A lone phenylalanine, set in a helix beside a valine-rich strand, marks the binding site on this DUF4174 domain-containing protein from Paracoccaceae.

Target sequence: MILRRRLLATLALLPLAGLRPARAQEGADPLAQYLWVARPVIVFANNDRDPRLIRQISEFERVAADLEERDVVVIVDTEPGPSRYETTDLRRKFRPHDFNVIVVGKDGEVKKRSPVPMTGDSLARLIDRLPIRQQELGRR

Starting minibinder, 66 residues: QPRRLPVVVQGNDDDMTLRVAALVVKVFLGLGDKTEEELEEIAEEEARIRRENGTLIYTFEFEVDV

Backbone model:
């Protein structure tokens, strides 16, 4: 079974010289689904006991309505040390060092990288200064 | 329509990803023990499905009422 399974996978790969599906992932953006529709706010943390993570989640809850109004998607990405599996696509993209908060605009660009928790008020103020947010509010 | 904040928890370790997801639910919904049991069931099924499909990343997706 194992050897025959390897042969089947090899046959699929031979046509790939003309199909190129494996290499298509080089351009894959793990945040593509959010482009122009949402603002990813990403928290990288190692474990559930990290006081910085707990503080950050509490701030998100405290201002949840403000984040929703600004089209925020909260993403928490955890990797508790040595893993038997690959690093997440987000960690490959952003290469965080320890705890990190990353704010991404609707244009897909990083607007902030914070090595410490961000307050809900600072998140809202940061987003409100963004050009696309200003356009949403009808400001000139 | 209902106003809901999307929250995604993901990671490469099933136990830690579940525990972080439980933290999120506990903080947002205040449903500690019961929600943790429900998340454990979902995490076990997600881990089984992802292993069977060769995916090694565990993901929980929530929408919290605001």

All structures and outcomes here are computed rather than measured, with each effect drawn from a comparison of predicted interfaces.

The binder's first strand pairs with the target's through backbone hydrogen bonds from P6, V8 and Q10 to target V74, V76 and T78. Its first helix runs from target D48 past I57 to the phenylalanine, F60, while binder R3 and L5 lie against target E68. Each variant is made from the best design so far and compared with it, and all changes are in the binder.

V9M/R19S is predicted to weaken binding greatly. M9 only grazes target V76, as valine does, and S19 hydrogen-bonds to target D48, where arginine packs in the starting design. The binder shifts, and its V20 and V24 lose their packing on target L53, V76 and I57, which may be the larger cost.

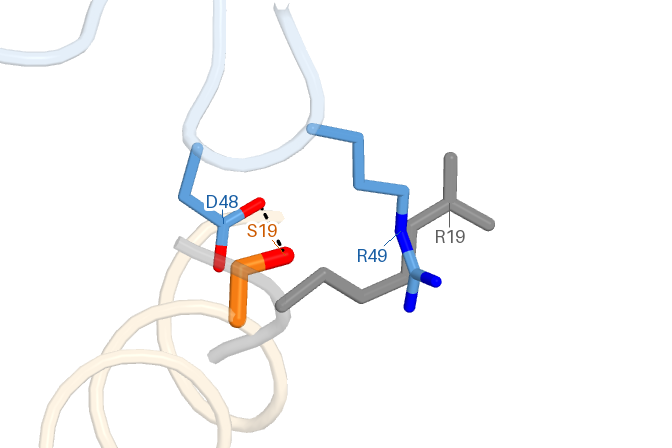
R19S near target D48 and R49, with the old binder laid onto the new pose, the old side chain gray, the new one orange and target residues blue. The close-ups each come from a single predicted structure, whose polar contacts are dashed; the text goes by what most predictions agree on, which may be fewer bonds.

Q10N/L56M performs about the same in silico and is not kept. Despite a shift in pose, the shorter amide retains the backbone bonds to target V76 and T78 and the hydrogen bond to D77. Methionine rests on target Y85 as leucine does, so both changes preserve the local chemistry.

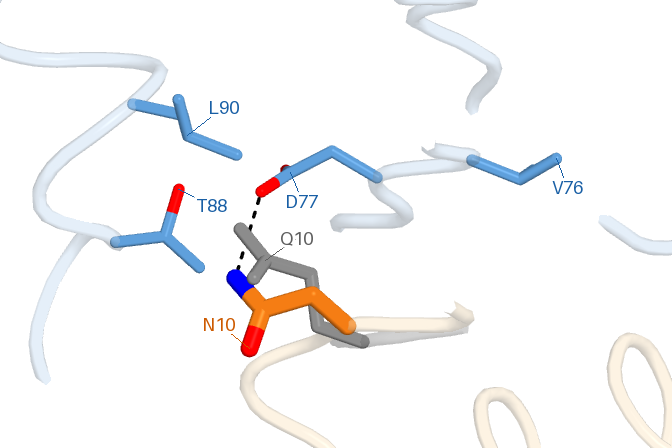
Q10N among target V76, D77, T88 and L90, with the old binder laid onto the new pose.

R3A/L5V/F28N is disfavored by the calculation. Alanine gives up the salt bridge to target E68, and valine no longer reaches target V72. N28 merely brushes target E61, whereas the phenyl ring covers I57, F60 and E61. All three smaller side chains surrender something, so none can be singled out.

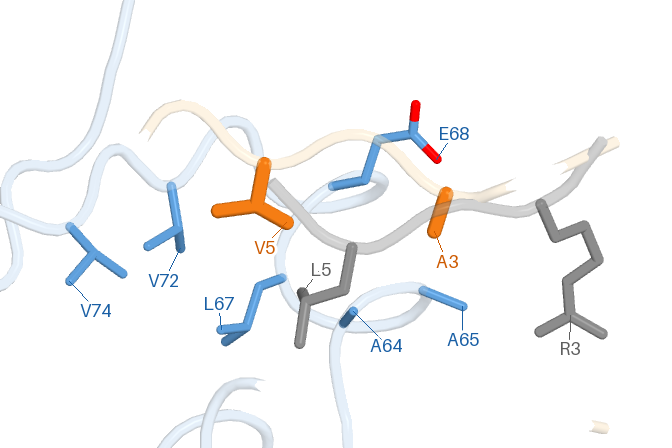
L5V and R3A near target A64, A65, L67, E68, V72 and V74, with the old binder laid onto the new pose.

V9W/L56Y underperforms in silico by a wide margin. Tryptophan reaches target L53, I57, V76 and T78, but binder V20 loses its hold on L53, V76 and T78, and Y56 fails to keep the contact with target Y85. The bulky ring may gain its contacts by displacing the binder's own helix.

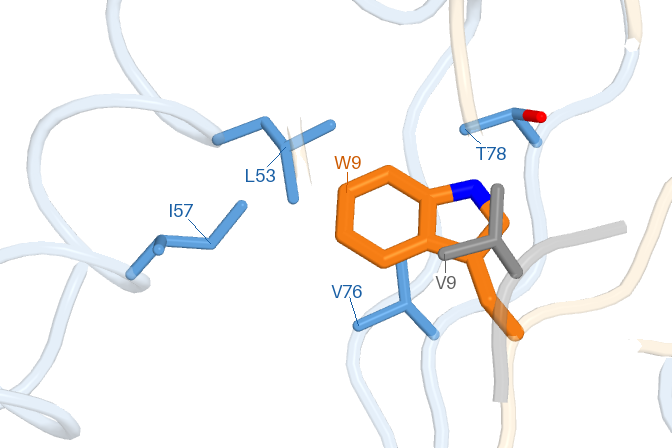
V9W with target L53, I57, V76 and T78, the old binder superposed on the new pose.

With Q10W/M16K/F28R, predicted binding is much weaker, and the binder has no reliable placement. In the starting design, Q10 hydrogen-bonds to target D77, M16 lies against N47, D48, T78 and P80, and F28 meets target F60. Putting charges at two hydrophobic packing positions is a plausible cause, though the tryptophan may contribute.

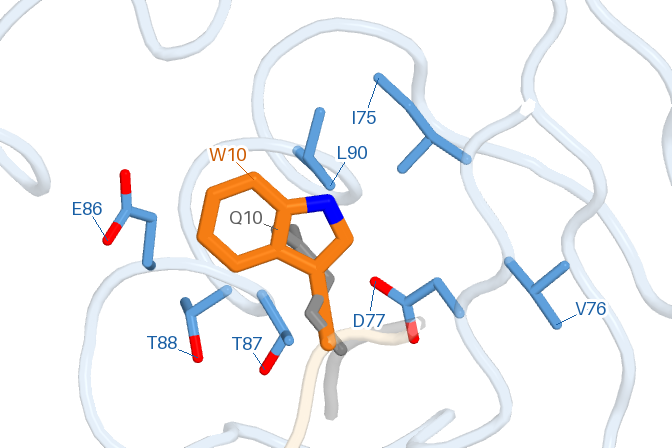
Q10W with target I75, V76, D77, E86, T87, T88 and L90.

Q10V/F28P/R51I is strongly disfavored, and the calculation settles on no dependable complex. Proline removes the ring that covers target F60 and, lacking a backbone NH, may distort the binder's helix. Valine cannot make glutamine's side-chain bond to target D77, while R51 has no stable target contact to lose.

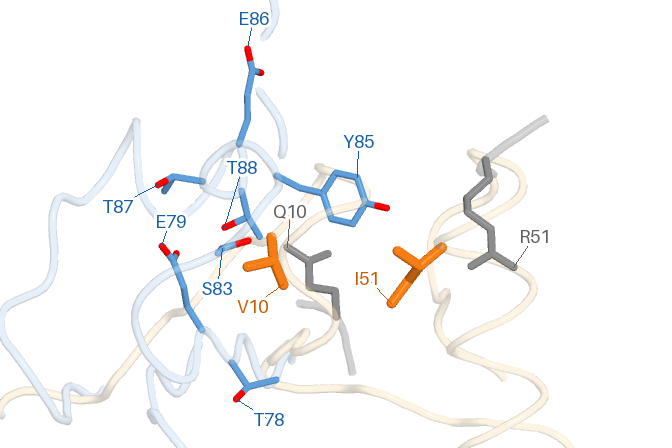
Q10V and R51I laid onto the earlier pose, near target T78, E79, S83, Y85 and T88.

For N12R/L29D/L56V, the prediction is far weaker binding with an uncertain pose. The original N12 hydrogen-bonds to target S83, and L56 touches target Y85. L29 makes no lasting contact with the target, so any harm from aspartate there might come through the binder's own fold.

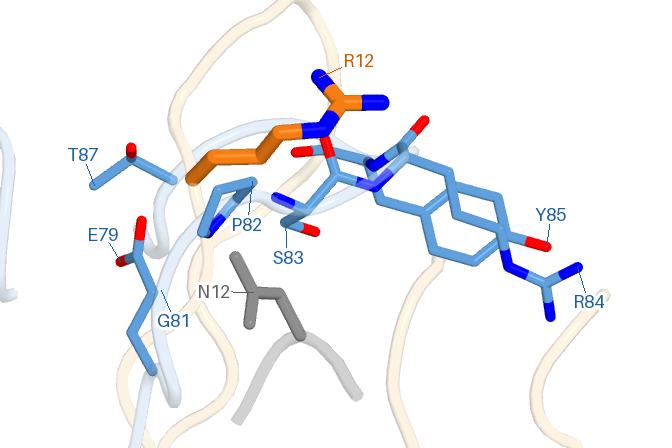
N12R laid onto the earlier pose, beside target E79, G81 to Y85, and T87.

V7I/V9S also underperforms heavily in silico, leaving no trustworthy arrangement to inspect. Beforehand, V7 sits on target V74 and V9 skims V76. Serine is more polar and a poorer strand former than valine, so it could unsettle the pairing strand, but the contacts alone do not explain the loss.

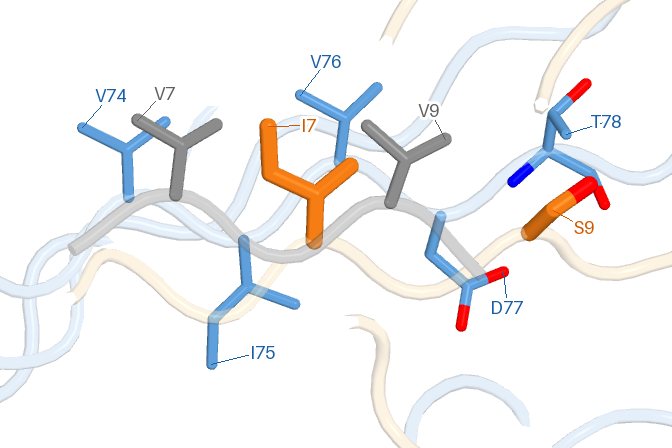
V7I and V9S laid onto the earlier pose, along target V74 to T78.

R4F/E46L is predicted to strengthen binding and becomes the best design so far. R4 only skims target E68, whereas F4 packs against target L8 in the N-terminal stretch. Position 46 has no steady target contact with either side chain. In the shifted pose, binder I49 meets target L11, Q10 reaches target I75, and T17 hydrogen-bonds to target T78, while a few other contacts lapse. Added hydrophobic burial may explain the gain, and both changes are carried forward.

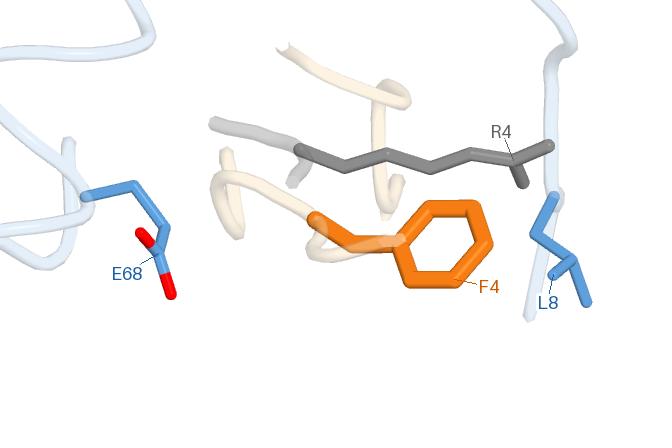
R4F with target L8 and E68.

On this background, L5R/I49K is sharply disfavored by the calculation, and the binder cannot be placed with confidence. L5 otherwise nestles among target A64, L67 and E68, and I49 lies on target L11. Both contacts appear to depend on nonpolar packing, for which a positive charge is a poor substitute even near a glutamate.

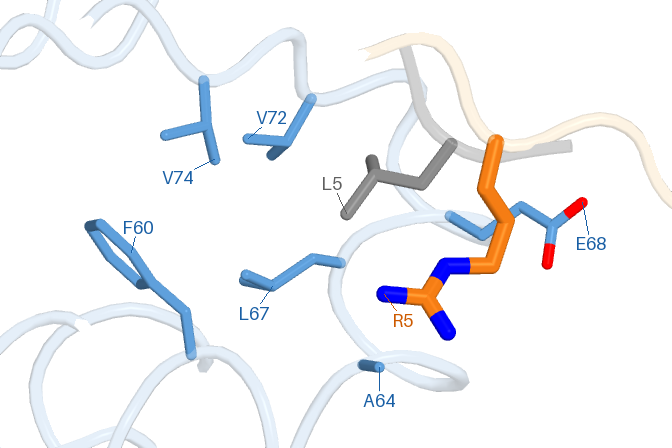
L5R with target F60, A64, L67, E68, V72 and V74.

R3Y/G11Q/F28D is predicted to weaken binding severely, with no credible pose. Tyrosine cannot replace the salt bridge to target E68, and glutamine adds bulk where glycine passes close to target T78 and T88. Aspartate would put a negative charge beside target I57, F60 and E61, probably a poor match for that hydrophobic and acidic patch.

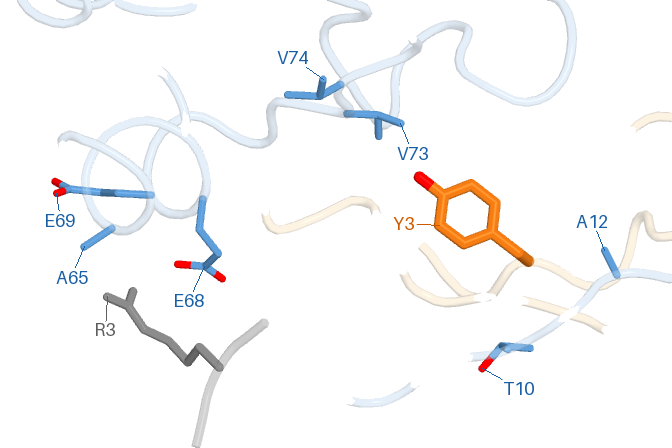
R3Y laid onto the earlier pose, near target T10, A12, A65, E68, E69, V73 and V74.

I57V/V64I leaves predicted binding essentially unchanged and is set aside. Binder V57 drops isoleucine's contact with target L14, while I64 covers target A64, A65 and E68 just as valine does. Elsewhere, binder M16 gains packing and L23 loses some, and these differences may cancel.

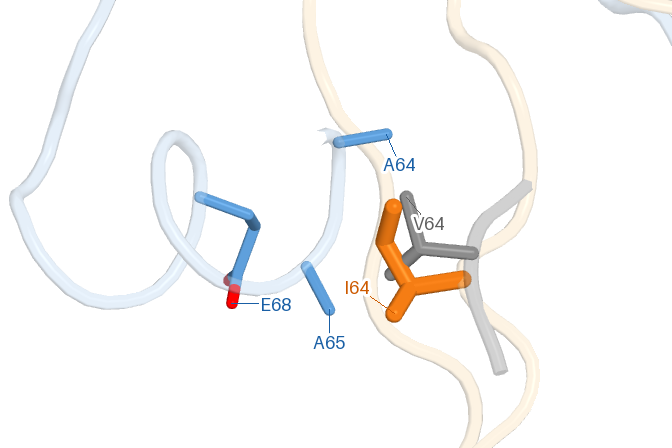
V64I against target A64, A65 and E68.

G11E/E36D/T59Y underperforms in silico. Y59 loses threonine's backbone bond to target T10 and only brushes L14. E11 hardly reaches target T88, and position 36 has no steady contact before or after. As the pose moves, binder Q10 loses its hydrogen bonds to target D77 and T78, suggesting that the strand pairing loosens at that end.

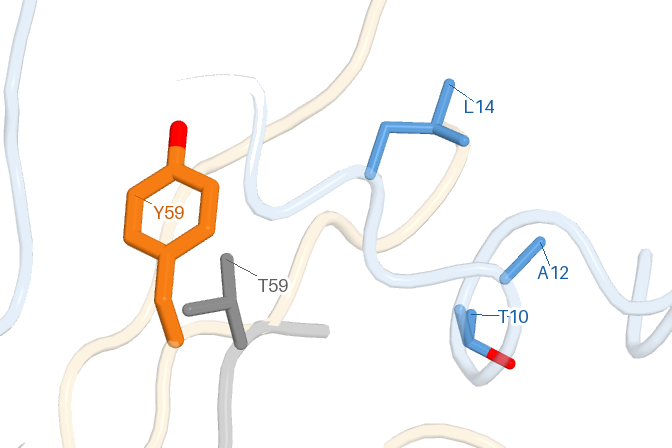
T59Y near target T10, A12 and L14.

L5M/Q10I/L23Y outperforms the best design so far by a large margin in silico, and all three changes are carried forward. Methionine keeps leucine's contacts with target A64, L67 and E68 and extends to V74. Isoleucine gives up the hydrogen bond to target D77 but retains the backbone pairing and the packing on I75, where a branched, strand-favoring hydrophobe seems well suited. Tyrosine lies on target I54 and I57, without leucine's contacts to D48 and L53. The pose adjusts, bringing binder M16 onto target D48 and P80. The gain belongs to the three changes as a set.

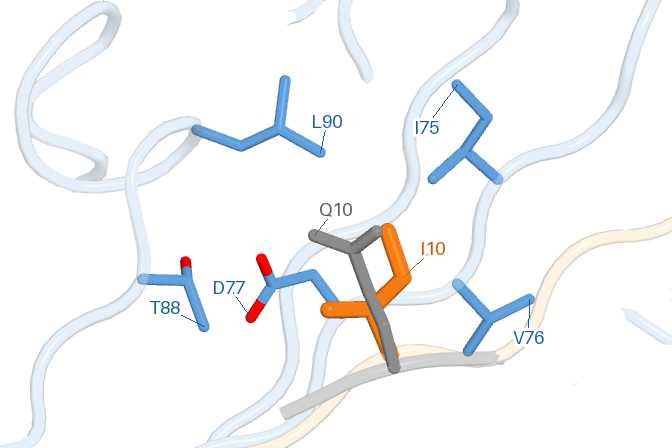
Q10I with target I75, V76, D77, T88 and L90.

I10L/V24L/F28R is heavily disfavored, and the calculation yields no reliable pose. The leucines alter side-chain shape against target I75 and I57, and arginine replaces the ring on target F60 and E61. The result agrees with the other losses that involve replacing F28, although each includes further changes.

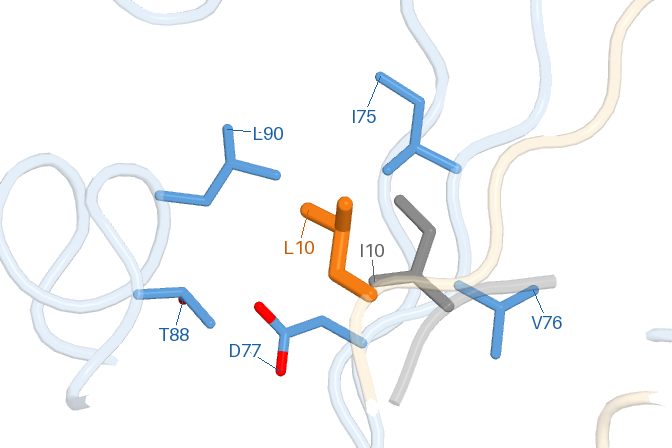
I10L with target I75, V76, D77, T88 and L90.

M5L/Y23L/D65P is predicted to weaken binding substantially. L5 loses the reach to target V74, L23 regains target L53, and P65 grazes target A65 much as aspartate does. Because I10 remains, the drop suggests that M5, Y23 or both matter, though proline's effect on the backbone cannot be excluded.

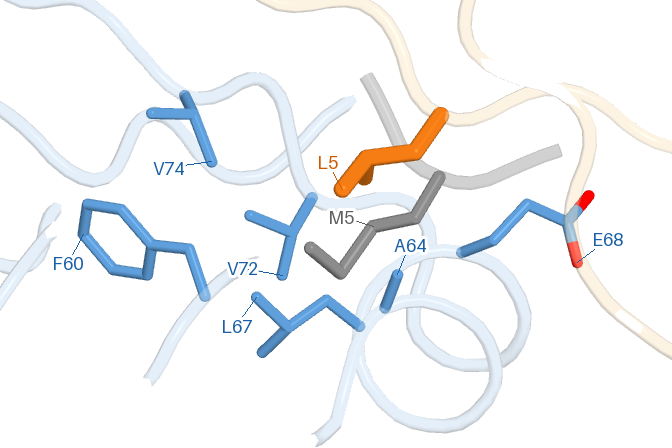
M5L among target F60, A64, L67, E68, V72 and V74.

V8K/R19H falls far behind in silico. Lysine keeps the backbone bonds to target V74 and V76 and adds a hydrogen bond to Y34, but loses valine's packing on I75. Histidine hydrogen-bonds to target D48 in place of arginine's salt bridge. The new polar contacts apparently do not repay the lost packing and charge pairing.

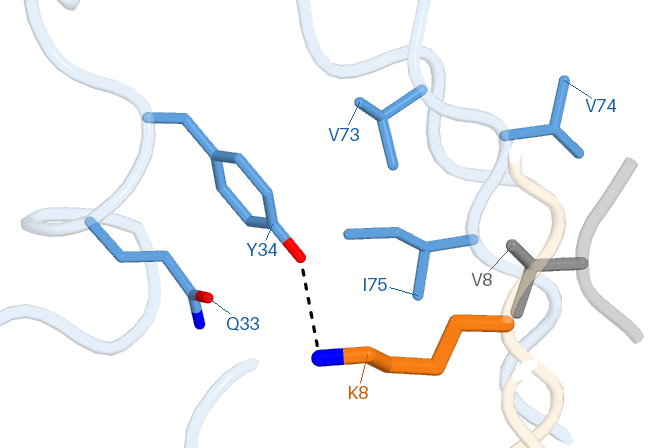
V8K near target Q33, Y34, V73, V74 and I75.

D13P/R50T is strongly disfavored by the calculation. Position 13 moves from target P80 to Y85, and T50 rests on target L11, whereas arginine only skims Q33. Binder N12 and M16 also gain contacts in the shifted pose, so the contacts offer no clear explanation. Proline may restrict the loop leading into the first helix.

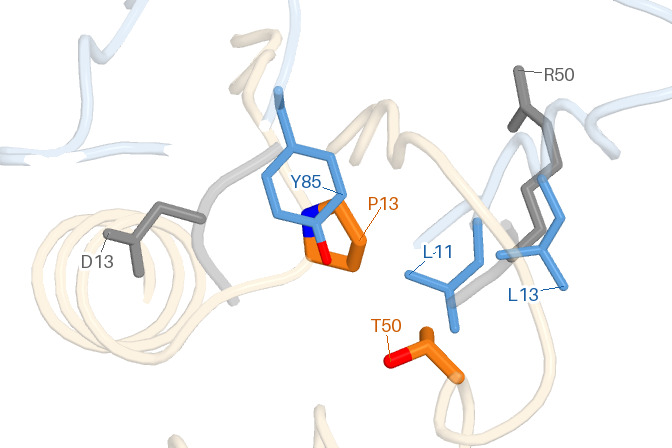
D13P and R50T near target L11, L13 and Y85, with the old binder laid onto the new pose.

The best design overall is R4F/L5M/Q10I/L23Y/E46L, which has a confidently modelled interface and is predicted to bind far more strongly than the starting design.

Its sequence: QPRFMPVVVIGNDDDMTLRVAAYVVKVFLGLGDKTEEELEEIAEELARIRRENGTLIYTFEFEVDV

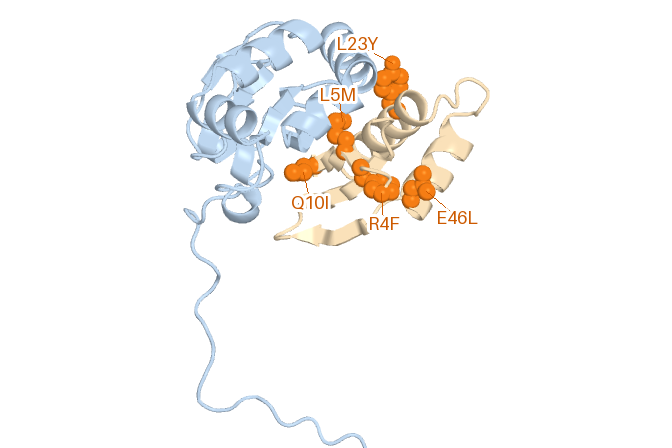
The whole final complex, with the target pale blue, the binder pale orange and the side chains that differ from the start as orange spheres.

Against this target, the predictions favor a binder strand that pairs with the backbone of target V74, V76 and T78 and covers that edge with nonpolar side chains. Binder P6 and V7 lie on target V73 and V74, and the branched V8 and I10 share target I75. At position 5, a long, flexible hydrophobe such as methionine spans from the helix around target L67 to V74.

Along the binder's helix, the favored arrangement places M16 by target P80, the compact V20 on target T78, and V24 and V27 on target I57. Aromatic rings complete the surface, with Y23 on target I54 and I57 and F28 on target F60 and E61. Binder R3 and R19 flank the interface, forming salt bridges with target E68 and D48. F4 and L46 are favored as a pair, but neither holds a steady contact in the final interface, so their roles are less certain.

The calculations disfavor variants that put charges at packing positions 5, 8, 16 or 28, remove either flanking arginine, or introduce prolines at the sites tried. They also disfavor those that make V9 larger or more polar, even though it scarcely meets the target. These preferences are all inferred from combined changes. Together they point toward preserving the strand pairing and the helix packing beside it, since new contacts gained at their expense tend to accompany weaker predicted binding.